# Substitutions in a minibinder against a Halococcus MarR family regulator

A helix proline, offering a small nonpolar surface among charged side chains, marked the binding site on this MarR family transcriptional regulator from Halococcus. All structures were modelled, and each gain, loss or tie in binding was computed rather than measured.

Target sequence: MSDVVELGVSLLANLDDDELDLATAIDRLETVTSDPHTTRTILDTAEKRGIIERADGRIRVRSGGFVRFERDVVTREGEFTCRRCGASITTGYFVQFDAGEHGPFGSSCIRKVIGRR

Starting minibinder, 92 residues: NKEKEERELEKGKDVIDLLFIESAAYYGNDVKKRVEFLRNLVKNPDKISDEEIKEKLGYSDFSLKRFKGRKPILAKFRDELLKHLDEIEAAN

In silico complex, binder last:
């Protein structure tokens, strides 16, 4: 159980946000998985590991890391469908986590997924 | 078949569990109000506007689109999922 769950936990661990609405966090996790059971598992696993705390429909991110575009994001040319918005794109942005690569996204969508403005 | 239907029902329950978690955005720890909102959402979805759904679940337009894609499974298992909501209320 693991590659998808670990990828989702890595996404949460590397968000730029220090606190966000739970629904926003789930929206970002939906770029990793559309399965609500897996989404629950990611949240529960991240909480058990101390990566997030949940209260009153919000989460607080307790990790020490965040995505750094020049270091952690790779671009590729091709024909892609953005995992966040579903748009056809020719430059795909992929964030590199310890647990694996996550993408493709358009440039604006990857910022919204990782919590960058 | 029976195994497929059981898997679809379990997916529906997982959707309800997630909606219950999300409802804390508006209702906090008020389990009764959270469950009652979700009962109405499952039972009478046409009486709850998109704007109210977004407010009560803390949704963006993306979250709302995700929810609308899940409506068919909620409708298919409506009675079972209302019972599942009763179980959530009793457990909390």
């Amino acid at each position: 159980m693991s590659d998808v769950v670990e990828l989702g936990v890595s996404l949460l661990a590397n968000l730029d946000d220090d606190e966000l609405d739970l629904a926003t966090a789930i929206d970002r996790l939906e770029t990793v998985t559309s399965d609500p059971h897996t989404t629950r598992t990611i949240l529960d696993t991240a909480e058990k590991r101390g990566i997030i705390e949940r209260a009153d429909g919000r989460i607080r991110v307790r990790s020490g890391g965040f995505v750094r575009f020049e270091r952690d994001v790779v671009t590729r040319e091709g024909e892609f469908t953005c995992r966040r918005c579903g748009a056809s794109i020719t430059t795909g942005y992929f964030v590199q986590f310890d647990a694996g690569e996550h993408g493709p996204f358009g440039s604006s969508c990857i910022r919204k997924v990782i919590g960058r403005r | 078949n029976k195994e497929k239907e059981e898997r679809e029902l379990e997916k529906g329950k997982d959707v309800i569990d997630l909606l219950f978690i999300e409802s804390a955005a508006y209702y906090g720890n008020d389990v009764k109000k959270r469950v009652e909102f979700l009962r109405n959402l499952v039972k009478n979805p046409d009486k709850i506007s998109d704007e109210e759904i977004k407010e009560k679940l803390g949704y963006s337009d993306f979250s709302l689109k995700r929810f609308k894609g899940r409506k068919p499974i909620l409708a298919k298992f409506r009675d079972e999922l209302l019972k599942h909501l009763d179980e959530i209320e009793a457990a909390n």

Binder helix 1 lay against that proline, P36, and reached target R40 and L22. Binder helix 4 and the preceding loop faced the target's acidic D27 and E30. Each mutant was built from and compared with the parent sequence, meaning the best design so far.

1. S63T was predicted to destabilize the complex. In helix 4, binder S63 had formed a hydrogen bond with target D27, whereas the mutant could not be placed reliably. Threonine keeps the hydroxyl but adds a methyl group and suits helices less well, which may have disturbed that bond.

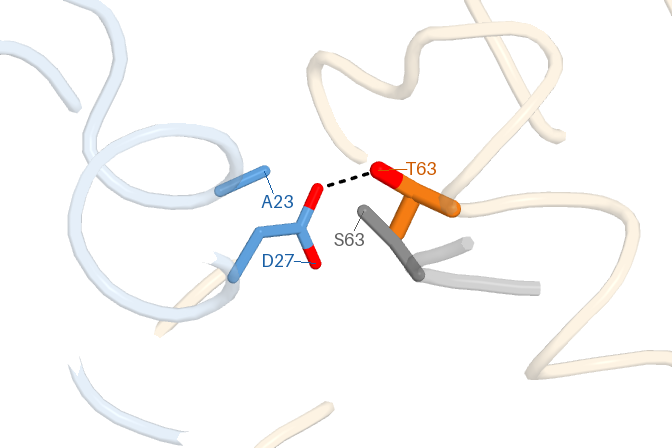
Binder substitution S63T, with the old side chain in gray, the new one in orange and target A23 and D27 in blue. Each close-up shows one of several predicted models, with close polar atoms joined by dashes; the text goes by what most predictions agree on, which may be fewer bonds.

2. F62Y/S63T sent computed binding sharply down. Binder F62 had rested against target R84, next to the bond between binder S63 and target D27. No dependable arrangement emerged. The drop exceeded that of S63T alone, suggesting that the tyrosine hydroxyl added a cost in this pairing.

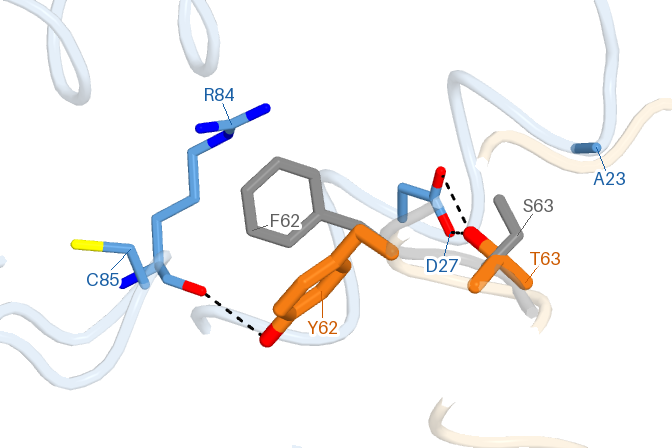
F62Y/S63T with target A23, D27, R84 and C85.

3. V15R/A24L was expected to reduce affinity greatly. These small helix 1 residues had touched target P36 and D56, respectively, and the mutant's position was uncertain. Larger side chains may have crowded the interface, although neither substitution was tested alone.

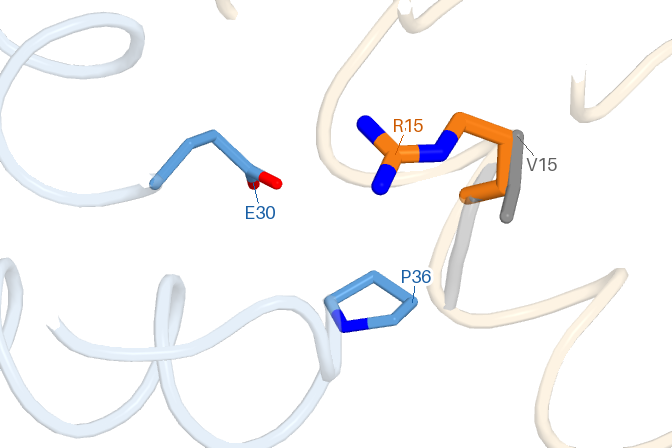
V15R laid onto the parent's pose, with target E30 and P36.

4. With R70F, computed binding went down. Binder R70, in helix 4, had made a salt bridge to target E30 and a hydrogen bond to the backbone of target S34. Phenylalanine can supply neither, and its ring found no lasting contact in exchange, which probably explains the loss.

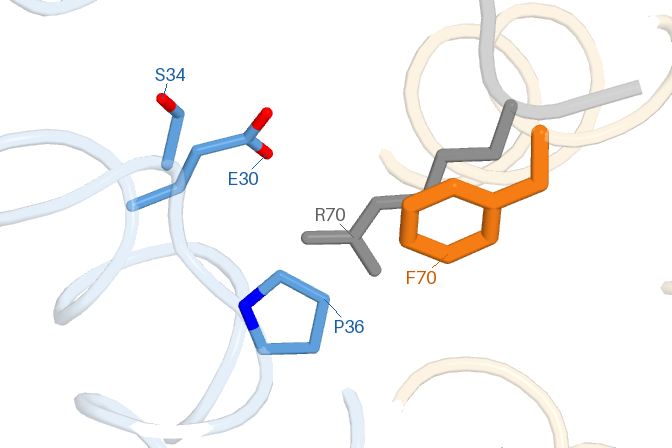
R70F with target E30, S34 and P36.

5. R66N/R70Y was predicted to destabilize the complex severely. Binder R66 had lain against target I26 and paired with D27, one helical turn from binder R70. The model gave no trustworthy placement. Removing both positive charges plausibly left helix 4 poorly matched to the acidic patch.

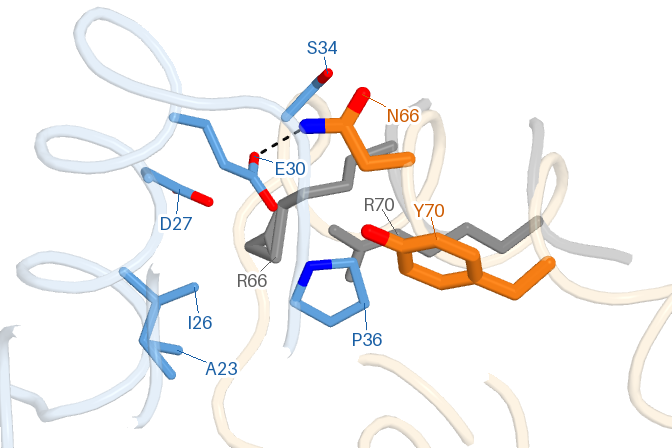
R66N/R70Y with target I26, D27, E30 and S34.

6. K11M/A24H was expected to reduce affinity. In helix 1, methionine kept the lysine's contact with target P36, while histidine retained target D56 and added packing and a backbone hydrogen bond at G57. However, binder D14 now sat near target D35. Repulsion between these acids may have offset the added contacts.

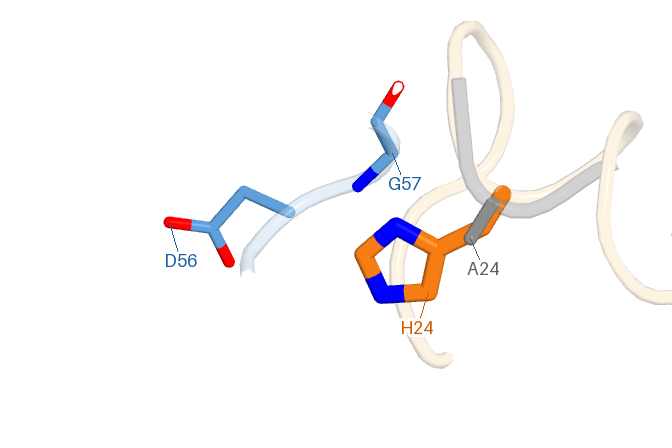
A24H with target D56 and G57.

7. G28K/R70V lowered computed binding. Binder G28, in a loop, had only grazed target D56, and the mutant's docking was unresolved. Valine cannot reproduce the arginine's polar bonds to target E30 and S34, a likely cost, though losing a flexible glycine could also have mattered.

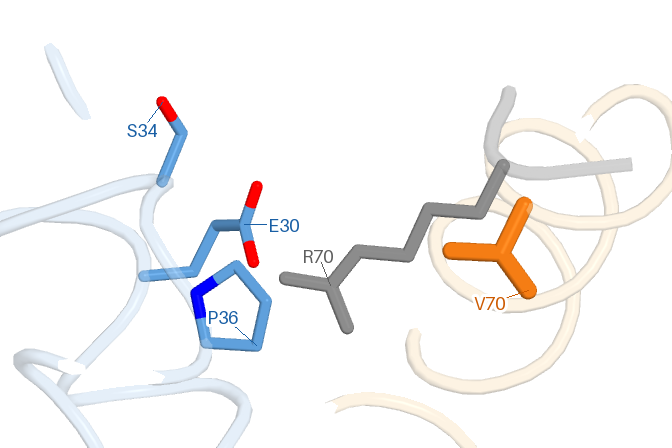
R70V with target E30, S34 and P36.

8. K11Q left computed binding about the same, and the parent sequence was retained. Glutamine leaned on target P36 as lysine had. This suggested that the contact relied on the side chain's carbon stem and did not require a positive charge.

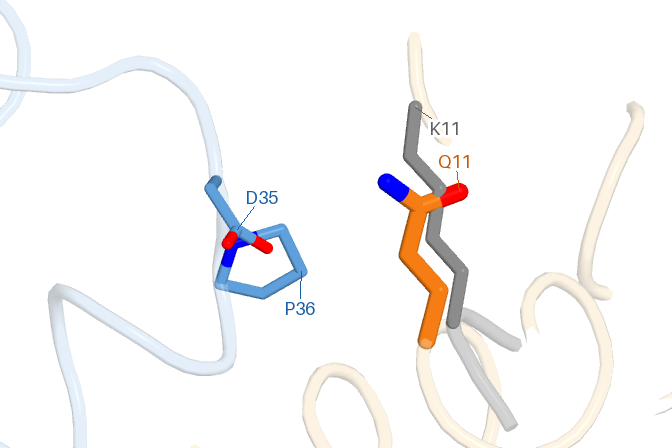
K11Q with target D35 and P36.

9. K11E was predicted to destabilize the complex. Glutamate only brushed target P36, where lysine had packed against it. Since the similarly sized glutamine was tolerated, the negative charge was the likely problem, perhaps because target D35 lies beside the proline.

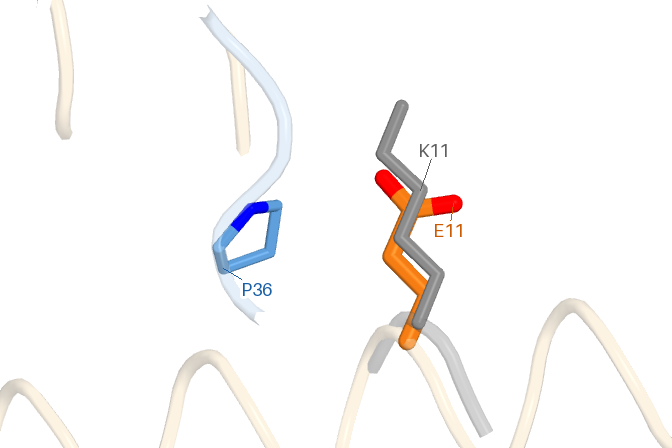
K11E with target P36.

10. Y59F/A91E was expected to enhance affinity greatly, and it became the parent sequence. Binder Y59, in the loop, had touched target A23, yet neither F59 nor E91, at the end of helix 4, held a steady target contact. Binder E22 gained packing with target A23 but approached the like-charged E30, and binder N29 gained a hydrogen bond to target D56. Binder A24 left target D56, and binder R66 lost its salt bridge to target D27. These mixed shifts neither explained so large a gain nor showed which substitution produced it.

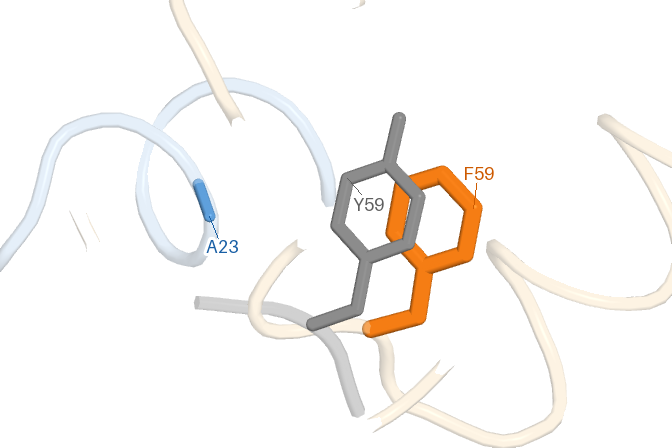
Y59F with target A23.

11. With S63T/H84Y, computed binding fell steeply. Binder S63 had bonded to target D27, while binder H84, farther along helix 4, had no regular partner on the target. The mutant had no reliable bound orientation. Threonine was again suspect, though a cost from H84Y could not be excluded.

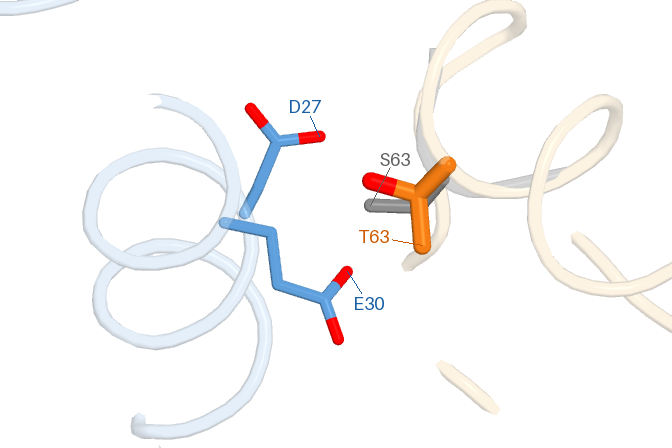
S63T laid onto the parent's pose, with target D27 and E30.

12. K11E/F62R was predicted to destabilize the complex strongly. Binder position 11 still touched target P36. Binder F62 had contacted target E30, T31 and R84; arginine instead lay against D27 and bonded to the backbone of R84, near that residue's positive charge. Binder R66 traded a backbone hydrogen bond at target E30 for a salt bridge, and binder E22 moved off target A23 and E30. K11E had already been unfavorable alone, so the loss could not be assigned to F62R.

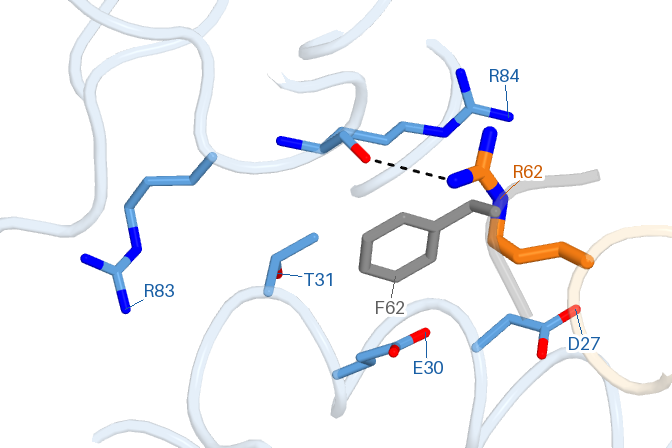
F62R with target D27, E30, T31 and R84.

13. L18N/S60Y was expected to reduce affinity by a wide margin. Binder L18, in helix 1, had nestled among target P36, T39 and R40, and binder loop residue S60 had hydrogen-bonded to target D27. No convincing complex was modelled. A polar amide in place of leucine, a bulky ring in place of serine, or both could have been responsible.

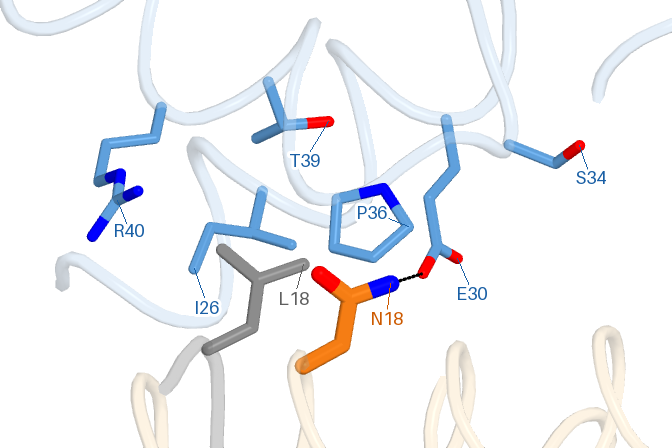
L18N with target I26, P36, T39 and R40.

14. I21E was predicted to stabilize the complex and was carried forward. The helix 1 isoleucine had touched target L22 and I26. Glutamate kept the L22 contact and formed a salt bridge with target R54, the likeliest source of the gain. Binder D14, L18 and E22 also gained packing against target R40, I26 and L22, respectively. Binder E22 and F62 drew away from target E30, and binder N29 lost its bond to target D56.

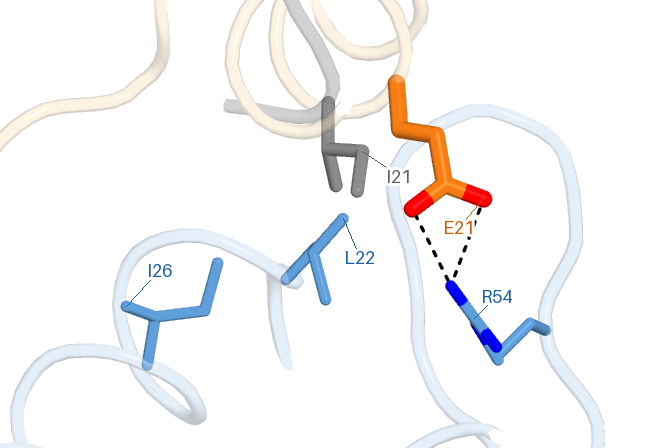
I21E with target L22, I26 and R54.

15. D17P/F62R raised computed binding, and both substitutions entered the parent sequence. In helix 1, proline stayed against target R40 but gave up the aspartate's salt bridge. Binder F62 had rested on target R84 and C85; arginine contacted D27 and R84, bonded to the R84 backbone despite the like charge, and formed a salt bridge with E30. Binder R66 also paired with E30, while binder L18 lost target P36 and T39, and binder E22 lost target I26. The bridge from R62, absent in mutant 12, may have helped, but neither substitution was isolated.

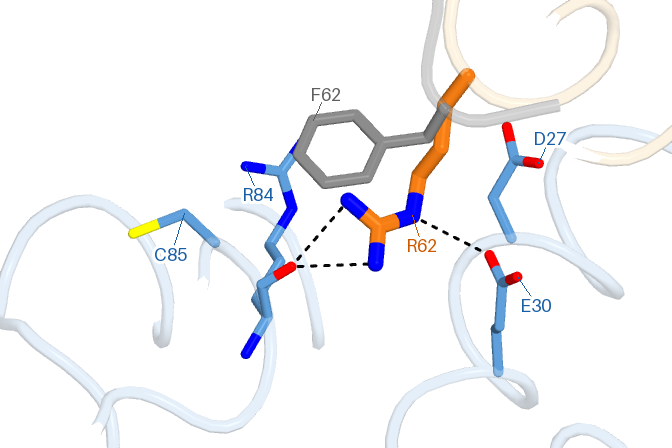
F62R with target D27, E30, R84 and C85.

16. S60N/R66Y was expected to reduce affinity sharply. Binder R66 had bridged target D27 and E30, lain against I26 and bonded to the backbone of A23, while binder S60 also bonded to D27. The mutant's placement was doubtful. As in mutant 5, losing this arginine was a plausible cause, though it again changed alongside another residue.

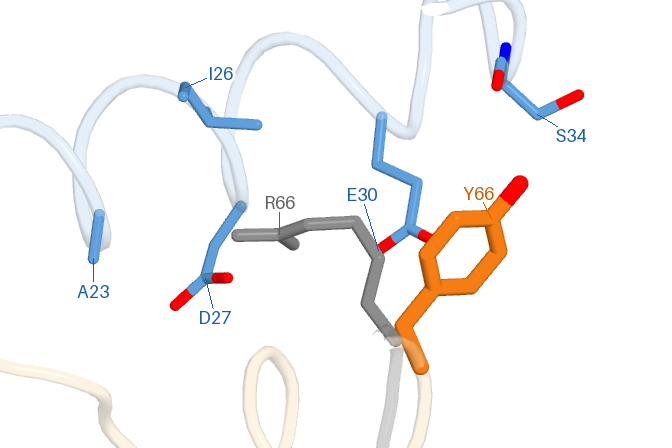
R66Y laid onto the parent's pose, with target A23, I26, D27 and E30.

17. D14L was predicted to destabilize the complex greatly. Binder D14, in helix 1, had touched target P36, H37 and R40, with a hydrogen bond to H37 and a salt bridge to R40. The leucine mutant could not be positioned with confidence. Leucine has a similar branched shape but can make neither bond, suggesting that the carboxylate mattered.

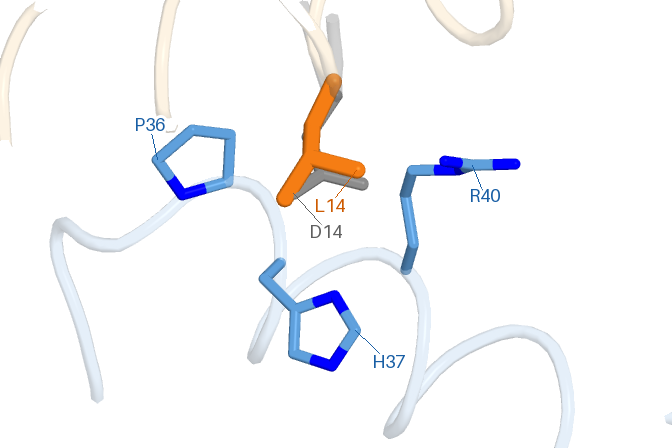
D14L laid onto the parent's pose, with target P36, H37 and R40.

The best design overall was mutant 15, which carried D17P/I21E/Y59F/F62R/A91E and was predicted to bind far better than the starting minibinder.

Final sequence: NKEKEERELEKGKDVIPLLFEESAAYYGNDVKKRVEFLRNLVKNPDKISDEEIKEKLGFSDRSLKRFKGRKPILAKFRDELLKHLDEIEAEN

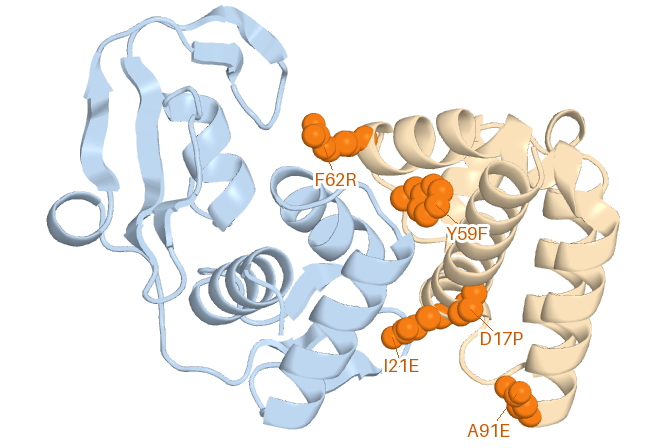
The whole final complex, with the target in pale blue, the binder in pale orange and side chains that differ from the start as orange spheres.

The predictions favored a binder that matched two oppositely charged parts of the target. On helix 1, this meant acids at positions 14 and 21, facing target R40 and R54. Nonpolar binder V15 and L18 supplied packing against target P36 and I26, although each was changed only alongside another residue. Binder position 11 accepted lysine or glutamine beside the proline.

Around target D27 and E30, the predictions favored small hydroxyl side chains at binder positions 60 and 63 and arginines at 66 and 70, the latter reaching the backbone of target S34. Y59F/A91E and D17P/F62R were supported only as pairs. The changes to avoid, as modelled, were glutamate at binder position 11, leucine at 14, threonine at 63, added bulk at 15 and 24 together, and uncharged replacements for binder R66 or R70.